Tuning a nanobody against a DUF559 domain protein

The target was a DUF559 domain-containing protein from Alphaproteobacteria, with this sequence: MPIATARTLRKRLTPQEARLWVQLRQLKSRGYHFRRQAPIGRYIVDFVCFGAKIVIEADGGQHGMPDGIAADQQRDAFLRGEGFRVLRFWNSDIDRHFDGVMQTVLDALPPPPVRPD

The starting binder was a nanobody (VHH) of 120 residues: QLQLVESGGGLVQAGGSLRLSCTASGFTNVMGWFRQGPGKEREFVASIPRIGGYTYYADSVKGRFTISRDNAKNTLYLQMNSLKSEDTAVYYCAASNRAFGTEVGYFAYWGKGTRVTVSS

A model of the two together, with the target as the first chain:
Amino acid sequence: MPIATARTLRKRLTPQEARLWVQLRQLKSRGYHFRRQAPIGRYIVDFVCFGAKIVIEADGGQHGMPDGIAADQQRDAFLRGEGFRVLRFWNSDIDRHFDGVMQTVLDALPPPPVRPD
Amino acid sequence: QLQLVESGGGLVQAGGSLRLSCTASGFTNVMGWFRQGPGKEREFVASIPRIGGYTYYADSVKGRFTISRDNAKNTLYLQMNSLKSEDTAVYYCAASNRAFGTEVGYFAYWGKGTRVTVSS
């Protein structure tokens, strides 16, 4: 019988993904329910909020090589075709400019409904 | 292959204004302006996300420069007011498939640049 593999367990996050997740999971109190390692079509995305139609990707330097750029463009075109906004960040920007990265995420979220007094 | 073409550079007197444009041949995410002055390294000027978000500016240009974009025309703009002699540089349009970026090494697509000369 095939054994259960480590793939049936929760995937370990990189340090940068873990840092993002700490903030993203806190957005649930504002009605934004982010999921990790979620399937969308043939792709597994780092983070998605289906209600806001936002995908967030934390990428290492290999995504800056020509092959990585082409693959990212194909993946992103598919996700945009499914109605998602895709926010990709370099791991180095997550490390060095985290407040700016998080502000970019927060600004991409749909605003909450405005209620008159 | 994504192409970026800058225009609008020229000679302008200190205190004057100039508007740069950059047309992209296709989809772009974060876009930005960088510049390289004589004998200096290329430095960040401003960046703008594709949709929503905040614009970002180098401290040296805050309050004087305004970055904007028109996604329907695939065009990026830089409105430069209150120009100073230290603003003299070749200005480069840059693009990335990332949602954020201020560092030259992480922008994959570059224009050939447009020269801005600010005379006293």
């Amino acid at each position: 019988m095939p054994i259960a593999t480590a793939r049936t367990l929760r995937k370990r996050l990189t340090p940068q993904e873990a840092r993002l997740w700490v903030q993203l999971r806190q957005l649930k109190s504002r009605g934004y329910h982010f999921r990790r390692q979620a399937p969308i079509g043939r792709y597994i995305v780092d983070f998605v909020c289906f209600g806001a139609k936002i995908v967030i990707e934390a990428d290492g330097g290999q995504h800056g090589m020509p092959d990585g750029i082409a693959a990212d463009q194909q993946r992103d075109a598919f996700l945009r075709g499914e109605g998602f906004r895709v926010l990709r960040f370099w791991n180095s920007d997550i490390d060095r400019h985290f407040d700016g990265v998080m502000q970019t995420v927060l600004d991409a979220l749909p605003p909450p409904p405005v209620r008159p007094d | 292959q994504l192409q970026l073409v800058e225009s609008g550079g020229g000679l302008v007197q200190a205190g004057g204004s100039l508007r740069l444009s950059c047309t992209a041949s296709g989809f772009t995410n974060v876009m930005g302006w960088f510049r390289q002055g004589p004998g200096k390294e290329r430095e960040f000027v401003a960046s703008i996300p594709r949709i929503g978000g905040y614009t970002y500016y180098a401290d040296s240009v805050k309050g004087r420069f305004t970055i904007s974009r028109d996604n329907a025309k695939n065009t990026l703009y830089l409105q430069m007011n209150s120009l100073k002699s230290e603003d003299t540089a070749v200005y480069y349009c840059a693009a990335s498939n990332r949602a954020f970026g201020t560092e030259v090494g992480y922008f994959a697509y570059w224009g050939k640049g447009t020269r801005v000369t600010v005379s006293s």

Residues are numbered sequentially along each chain, without an antibody numbering scheme. Every structure and every effect on binding described here came from computation, not from an experiment.

The site centred on a target strand running from Arg85 to Trp90, with helices around it. The nanobody's Ala99 formed a backbone-to-backbone hydrogen bond with target Arg88. On one side of that alanine, Arg98 made salt bridges to target Asp59 and Asp72, and on the other, Phe100 rested against target Phe89 and nearby residues including Asp93 and His97. Further along the same binder loop, Glu103 paired with target Arg96, and Tyr106 lay on target Trp90. Each variant was compared with the baseline, meaning the best design up to that point.

The first variant, N97S/Y106P, was expected to be a much weaker binder. Binder Asn97 had only grazed the target, whereas Tyr106 had hydrogen-bonded to target Ser92 and, through its backbone, to Trp90. The variant could not be placed reliably on the target. Proline lacks both the aromatic ring and a backbone NH, which made it the likelier culprit, though the pair did not separate the edits.

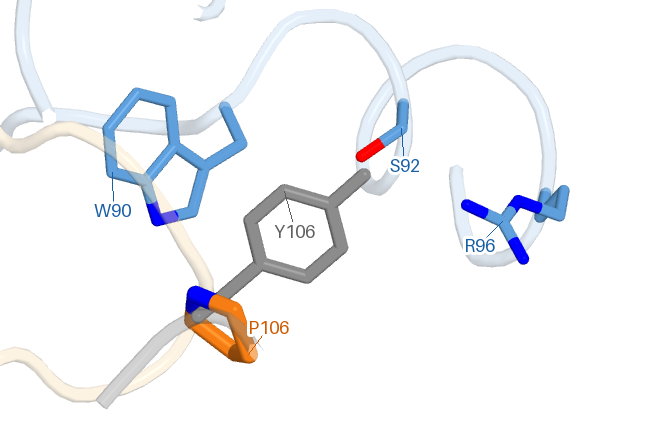
Y106P near target Trp90, Ser92 and Arg96, with the variant laid onto the earlier pose, the old side chain in gray, the new one in orange and target residues in blue. In every panel, a dashed line is a polar contact in that particular model; a bond that most other predictions lack is treated as absent in the text.

R98W gave a nanobody expected to be a weaker binder. Besides making its salt bridges, the arginine had lain against target Arg88, Phe89 and Trp90. With tryptophan, no dependable binding arrangement emerged, perhaps because the rigid double ring was too bulky for that space.

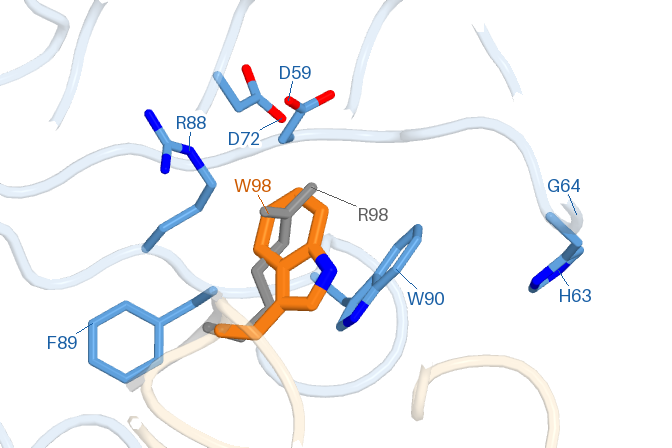
R98W among target Asp59, Asp72, Arg88, Phe89 and Trp90.

With R98Y/T102R, the expectation was a stronger binder, and this pair became the baseline. Tyr98 kept the packing against target Asp59, Arg88, Phe89 and Trp90, and exchanged the salt bridges for a hydrogen bond to Asp59. It also removed a positive charge that had sat close to target Arg88. Binder residue 102 only brushed target His97 before and after, so relief of that repulsion was a plausible explanation, although neither edit was tested alone.

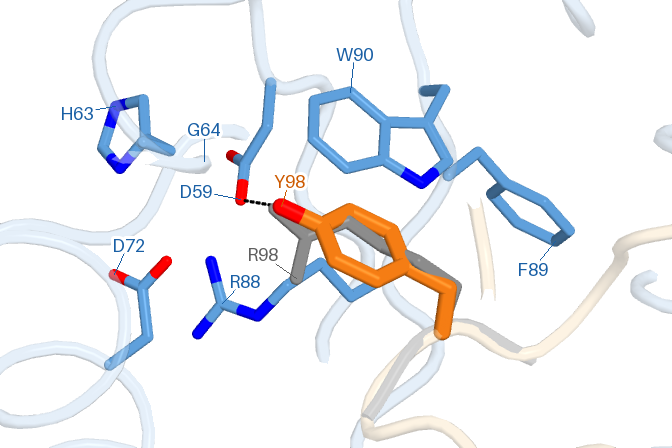
R98Y beside target Asp59, Asp72, Arg88, Phe89 and Trp90.

I51Y was expected to make a weaker binder. The isoleucine had leaned on target Arg85. The tyrosine instead met target Gly100, Gln103, Thr104 and Asp107, hydrogen-bonding to the aspartate, and the nanobody sat differently on the target. The new helix contacts apparently did not repay the change in pose.

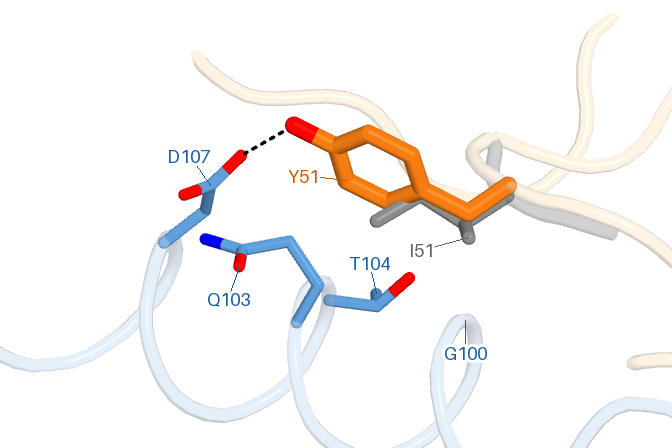
I51Y with target Gly100, Gln103, Thor104 and Asp107, the old binder laid onto the new pose.

A much weaker binder was predicted for A99L. The alanine's methyl group had nestled against target Leu87 and Phe89 while its backbone bonded to Arg88. The leucine variant had no trustworthy pose. Where two backbones approach this closely, a larger side chain is probably hard to accommodate, even when it is hydrophobic like its neighbours.

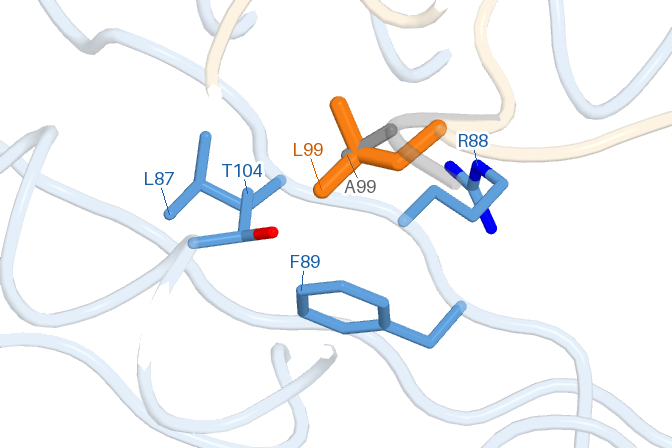
A99L next to target Leu87, Arg88, Phe89 and Thr104.

A99E was also expected to be a far weaker binder, and its position on the target was uncertain. Glutamate would bring both extra length and a charge to the spot between target Leu87 and Phe89, likely a poor match for those nonpolar side chains.

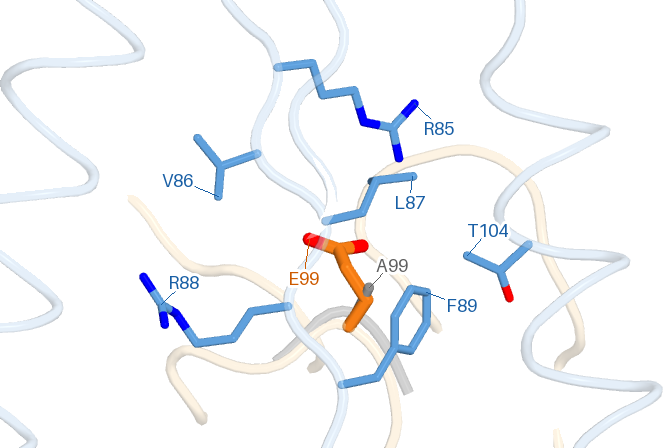
A99E alongside target Arg85 through Phe89 and Thr104.

The pair N97D/Y98G was expected to be a weaker binder. Without a side chain, Gly98 lost the tyrosine's packing and its hydrogen bond to target Asp59, and merely skimmed Val86 and Arg88. The nanobody took a different pose, in which its Asp97 lay against target Arg85. Emptying position 98 seemed the main cost, but the aspartate may have contributed.

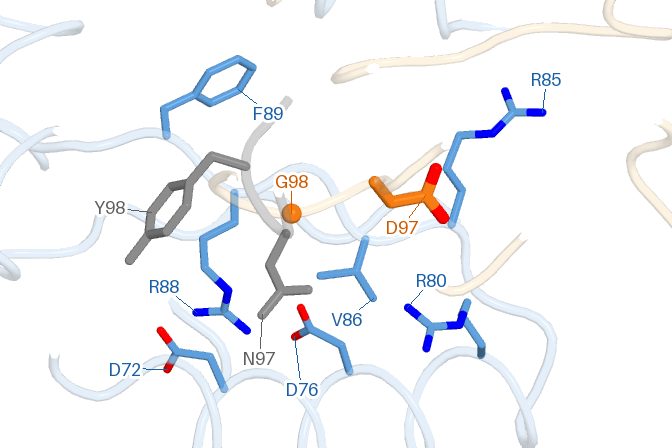
Y98G and N97D with target residues including Arg85, Val86, Arg88 and Phe89.

On its own, Y106P was expected to yield a much weaker binder. In this baseline, Tyr106 rested on target Trp90 and Asp93 and hydrogen-bonded to Ser92 and Arg96. Proline again left the complex without a reliable model, showing that it could do the damage with no help from N97S.

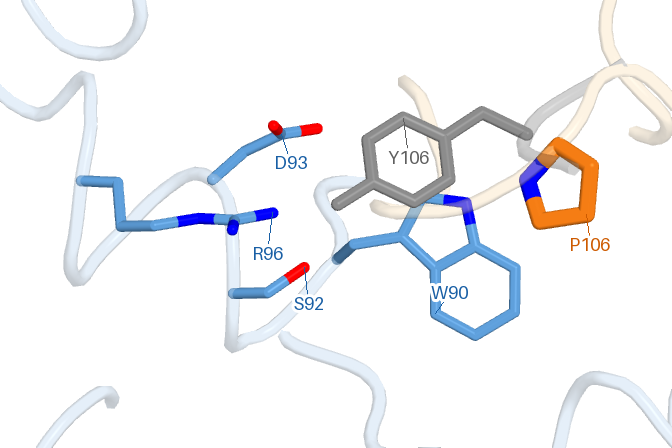
Y106P by target Trp90, Ser92, Asp93 and Arg96, the variant laid onto the earlier pose.

Y98M left predicted binding about the same, and the baseline kept its tyrosine. Methionine lay against the same target residues, Asp59, Arg88, Phe89 and Trp90, without the hydrogen bond to Asp59. This suggested that filling the space mattered more than making that particular bond.

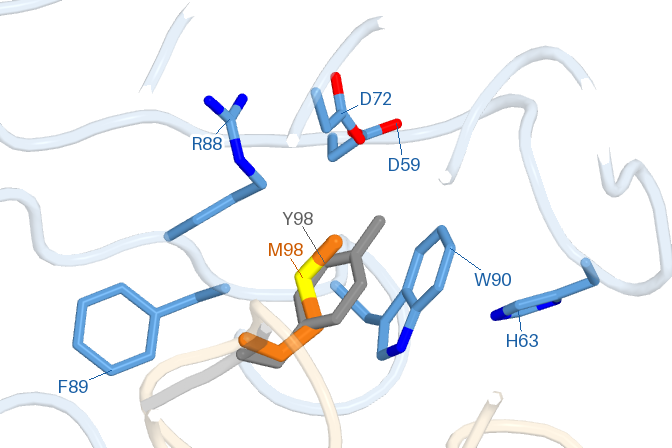
Y98M surrounded by target Asp59, His63, Asp72, Arg88, Phe89 and Trp90.

For Y106G, the prediction was a far weaker binder. Glycine removed the side chain that had covered target Trp90 and Asp93, and no convincing pose remained. Lost packing and a floppier loop could both have played a part.

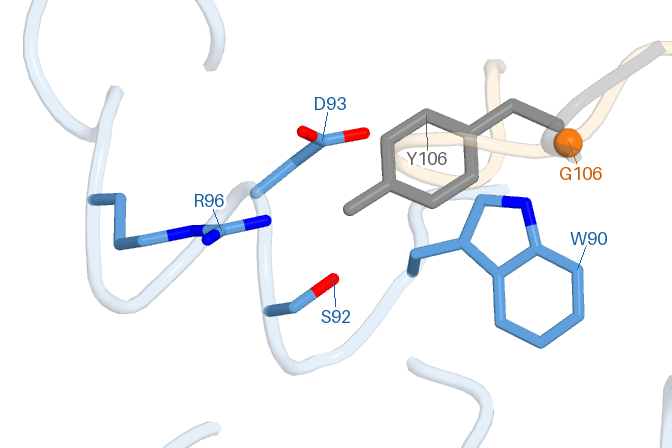
Y106G near target Trp90, Ser92, Asp93 and Arg96, the variant laid onto the earlier pose.

Y106E was expected to be a much stronger binder, and it joined Tyr98 and Arg102 in the baseline. Glutamate still lay on target Trp90, but it gave up the hydrogen bonds to Ser92 and Arg96 and put a negative charge near target Asp93. Those contacts did not explain so large a gain. They did show that this position could stay in touch with Trp90 without an aromatic ring.

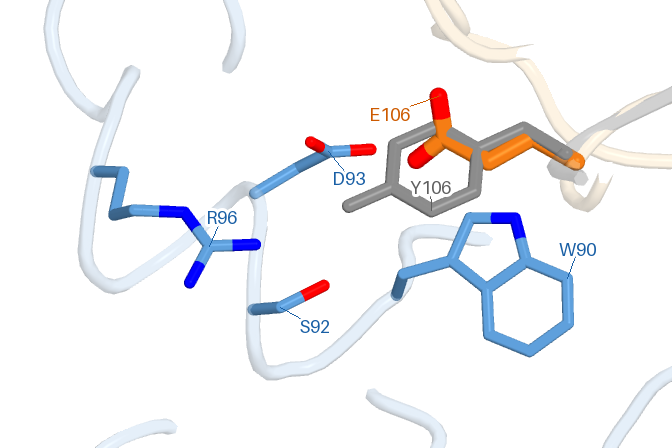
Y106E with target Trp90, Ser92, Asp93 and Arg96.

A99S/E106D produced what was expected to be a far weaker binder. Ser99 kept the alanine's contacts and added a hydrogen bond to the backbone of target Arg88. Asp106, one carbon shorter than glutamate, hydrogen-bonded to target His63 and stayed near Asp93, but no longer rested on Trp90. Either that loss or a polar hydroxyl beside target Leu87 and Phe89 could have outweighed the new bonds.

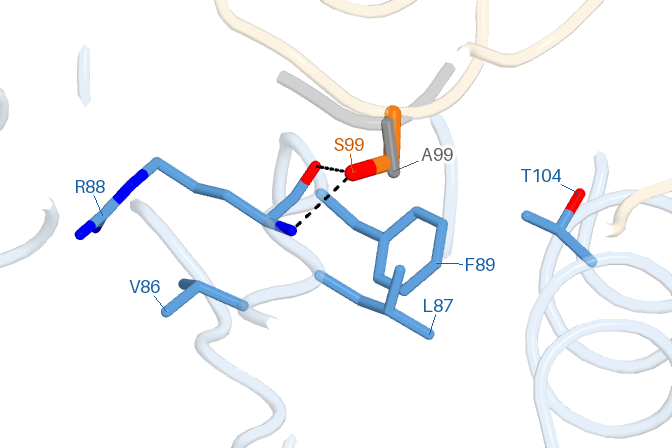
A99S against target Val86, Leu87, Arg88, Phe89 and Thr104.

Y98N/A99L was expected to be a much weaker binder too, with no credible placement on the target. Tyr98 had been hydrogen-bonding to target Asp59 and Asp72 as well as packing against the strand. Since A99L had been very costly alone, this pair said little about asparagine at position 98.

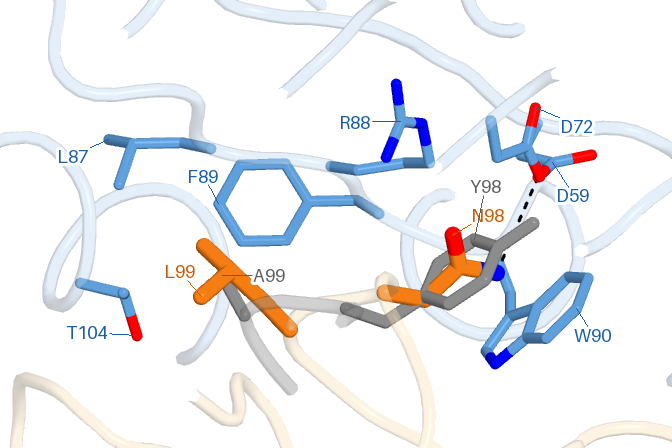
Y98N and A99L with target Asp59, Asp72, Leu87 through Trp90 and Thr104.

A weaker binder was expected from F27W/Y109A. Trp27 lay on target Arg80 just as the phenylalanine had, while Ala109 lost the tyrosine's hydrogen bond to target Gln73 and made no lasting contact in its place. Binder Ile51 gained a contact with target Ala108. The missing bond was the most visible cost, though the larger ring at 27 could not be cleared of blame.

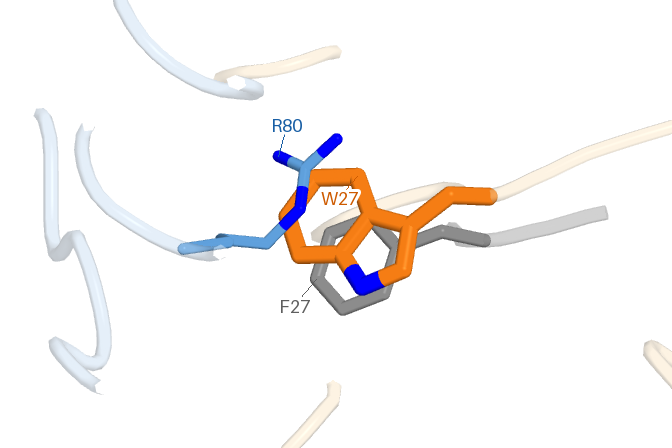
F27W beside target Arg80.

G52R/A99E was predicted to be a weaker binder. Binder residue 52 hardly reached target Asp107 as either glycine or arginine. In this background Glu99 did keep the alanine's packing and backbone bond, but hydrogen bonds disappeared elsewhere: from binder Asn29 to the backbone of target Val86, from the binder's Gly53 backbone to target Asp107, and from binder Tyr98 to target Asp59. Making room for glutamate may have loosened the surrounding interface, although Arg52 could have shared in that.

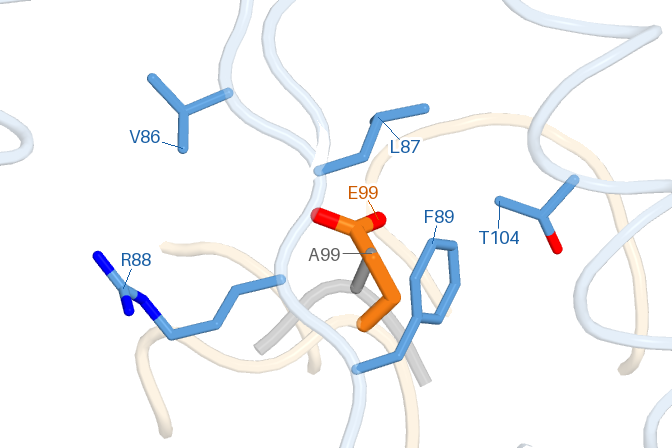
A99E near target Val86, Leu87, Arg88, Phe89 and Thr104.

Replacing two glycines in G53F/G101L was expected to give a far weaker binder. Phe53 lost the glycine's backbone hydrogen bond to target Asp107 and found no stable partner, while residue 101 stayed at the fringe of target Asp93. Binder Arg102 also lost a hydrogen bond to target His97, and binder Glu106 was no longer close to Asp93. Glycine allows backbone angles that other residues resist, so either edit might have reshaped its loop.

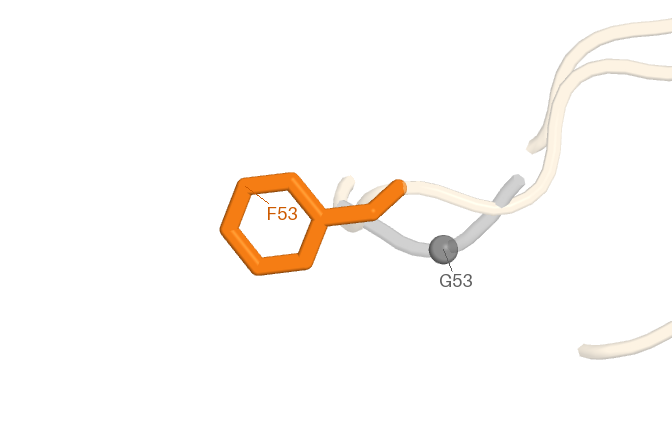
G53F with the old binder laid onto the new pose and no target residue close enough to be drawn.

Y98H/R102S was expected to be a stronger binder and became the baseline, with Glu106 retained. His98 kept the packing against target Asp59, Arg88, Phe89 and Trp90 and the hydrogen bond to Asp59, though not the one to Asp72. Ser102 hydrogen-bonded to target His97 as the arginine had, without lying across it. Elsewhere, binder Tyr56 settled against His97 and binder Ile51 against target Ala108, while binder Phe100 lost touch with target Gly100. The smaller side chains may have let the nanobody seat better, but the credit belonged to the pair.

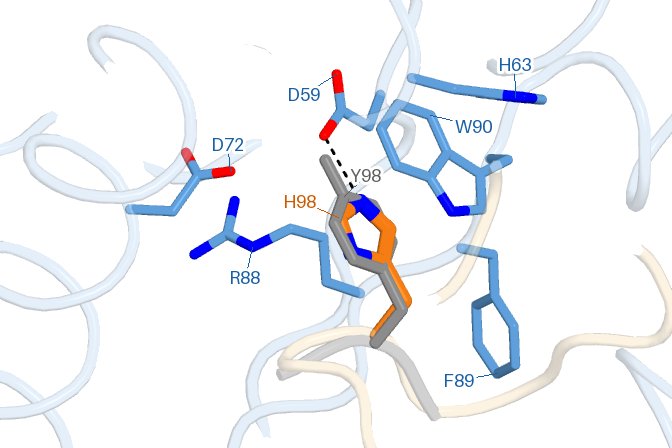
Y98H among target Asp59, His63, Asp72, Arg88, Phe89 and Trp90.

With A99G/Y109N, the nanobody was expected to be a weaker binder. Gly99 preserved the backbone bond to target Arg88 but had no methyl group to set against Leu87 and Phe89. Asn109 did not replace the tyrosine's bond to target Gln73, and binder Asn29 lost its bond to the backbone of target Val86. Both edits removed contacts, so both may have mattered.

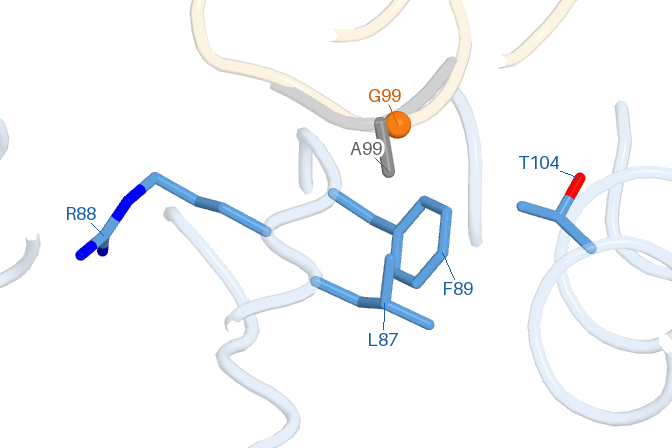
A99G next to target Leu87, Arg88, Phe89 and Thr104.

G105R/E106T was also expected to be a weaker binder. Thr106 lay against target His63 and Trp90, as Glu106 did in this baseline, added a backbone hydrogen bond to Trp90 and removed the negative charge near Asp93. Binder Phe100 regained its contact with target Gly100. Arg105 pressed on target His63, which the glycine had only skirted, but brought a positive charge close to target Arg96. That repulsion, or the loss of the glutamate, may have outweighed the added contacts.

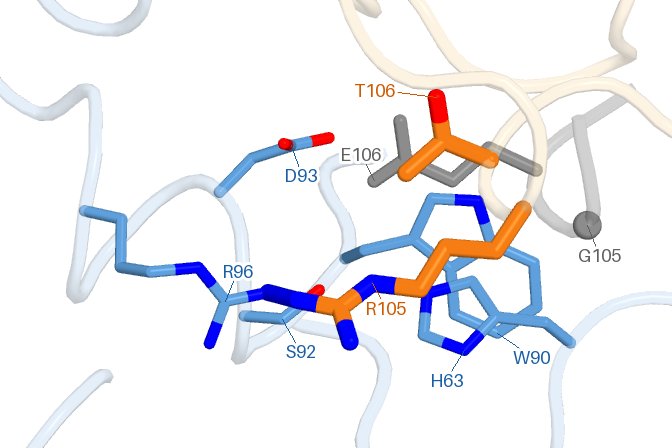
E106T and G105R with target His63, Trp90, Ser92, Asp93 and Arg96.

The best design overall carried R98H/T102S/Y106E relative to the start. It was expected to be a much stronger binder than the starting nanobody, and its interface was modelled with confidence. Its sequence was: QLQLVESGGGLVQAGGSLRLSCTASGFTNVMGWFRQGPGKEREFVASIPRIGGYTYYADSVKGRFTISRDNAKNTLYLQMNSLKSEDTAVYYCAASNHAFGSEVGEFAYWGKGTRVTVSS

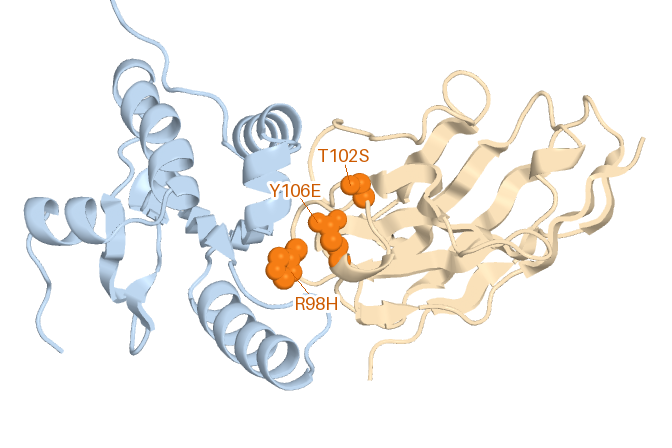
The whole final complex, with the target in pale blue, the binder in pale orange and the side chains that differ from the start as orange spheres.

For this target, the predictions favored a binder loop fitted closely to the strand from Leu87 to Trp90. Alanine was preferred at binder position 99, where it combined a backbone bond to target Arg88 with a small nonpolar contact on Leu87 and Phe89, and every variant that replaced it fared worse. Position 98 did best with a medium to large, mostly uncharged side chain between target Asp59 and Trp90: histidine was in the best design, and tyrosine and methionine were about equal to each other. Position 106 favored glutamate resting on target Trp90, despite the nearby Asp93.

Around that core, the favored design kept binder Phe100 on target Phe89, Phe27 on target Arg80, Ile51 on target Arg85 and Glu103 paired with target Arg96. Hydrogen bonds ran from binder Asn29, Gly53, Ser102 and Tyr109 to target Val86, Asp107, His97 and Gln73, respectively. The predictions argued most directly against leucine or glutamate at binder position 99, proline or glycine at 106, tryptophan at 98 and tyrosine at 51. On the less certain evidence of paired edits, they also discouraged emptying position 98, shortening the binder's Glu106 or Tyr109, and putting bulky residues in place of its loop glycines.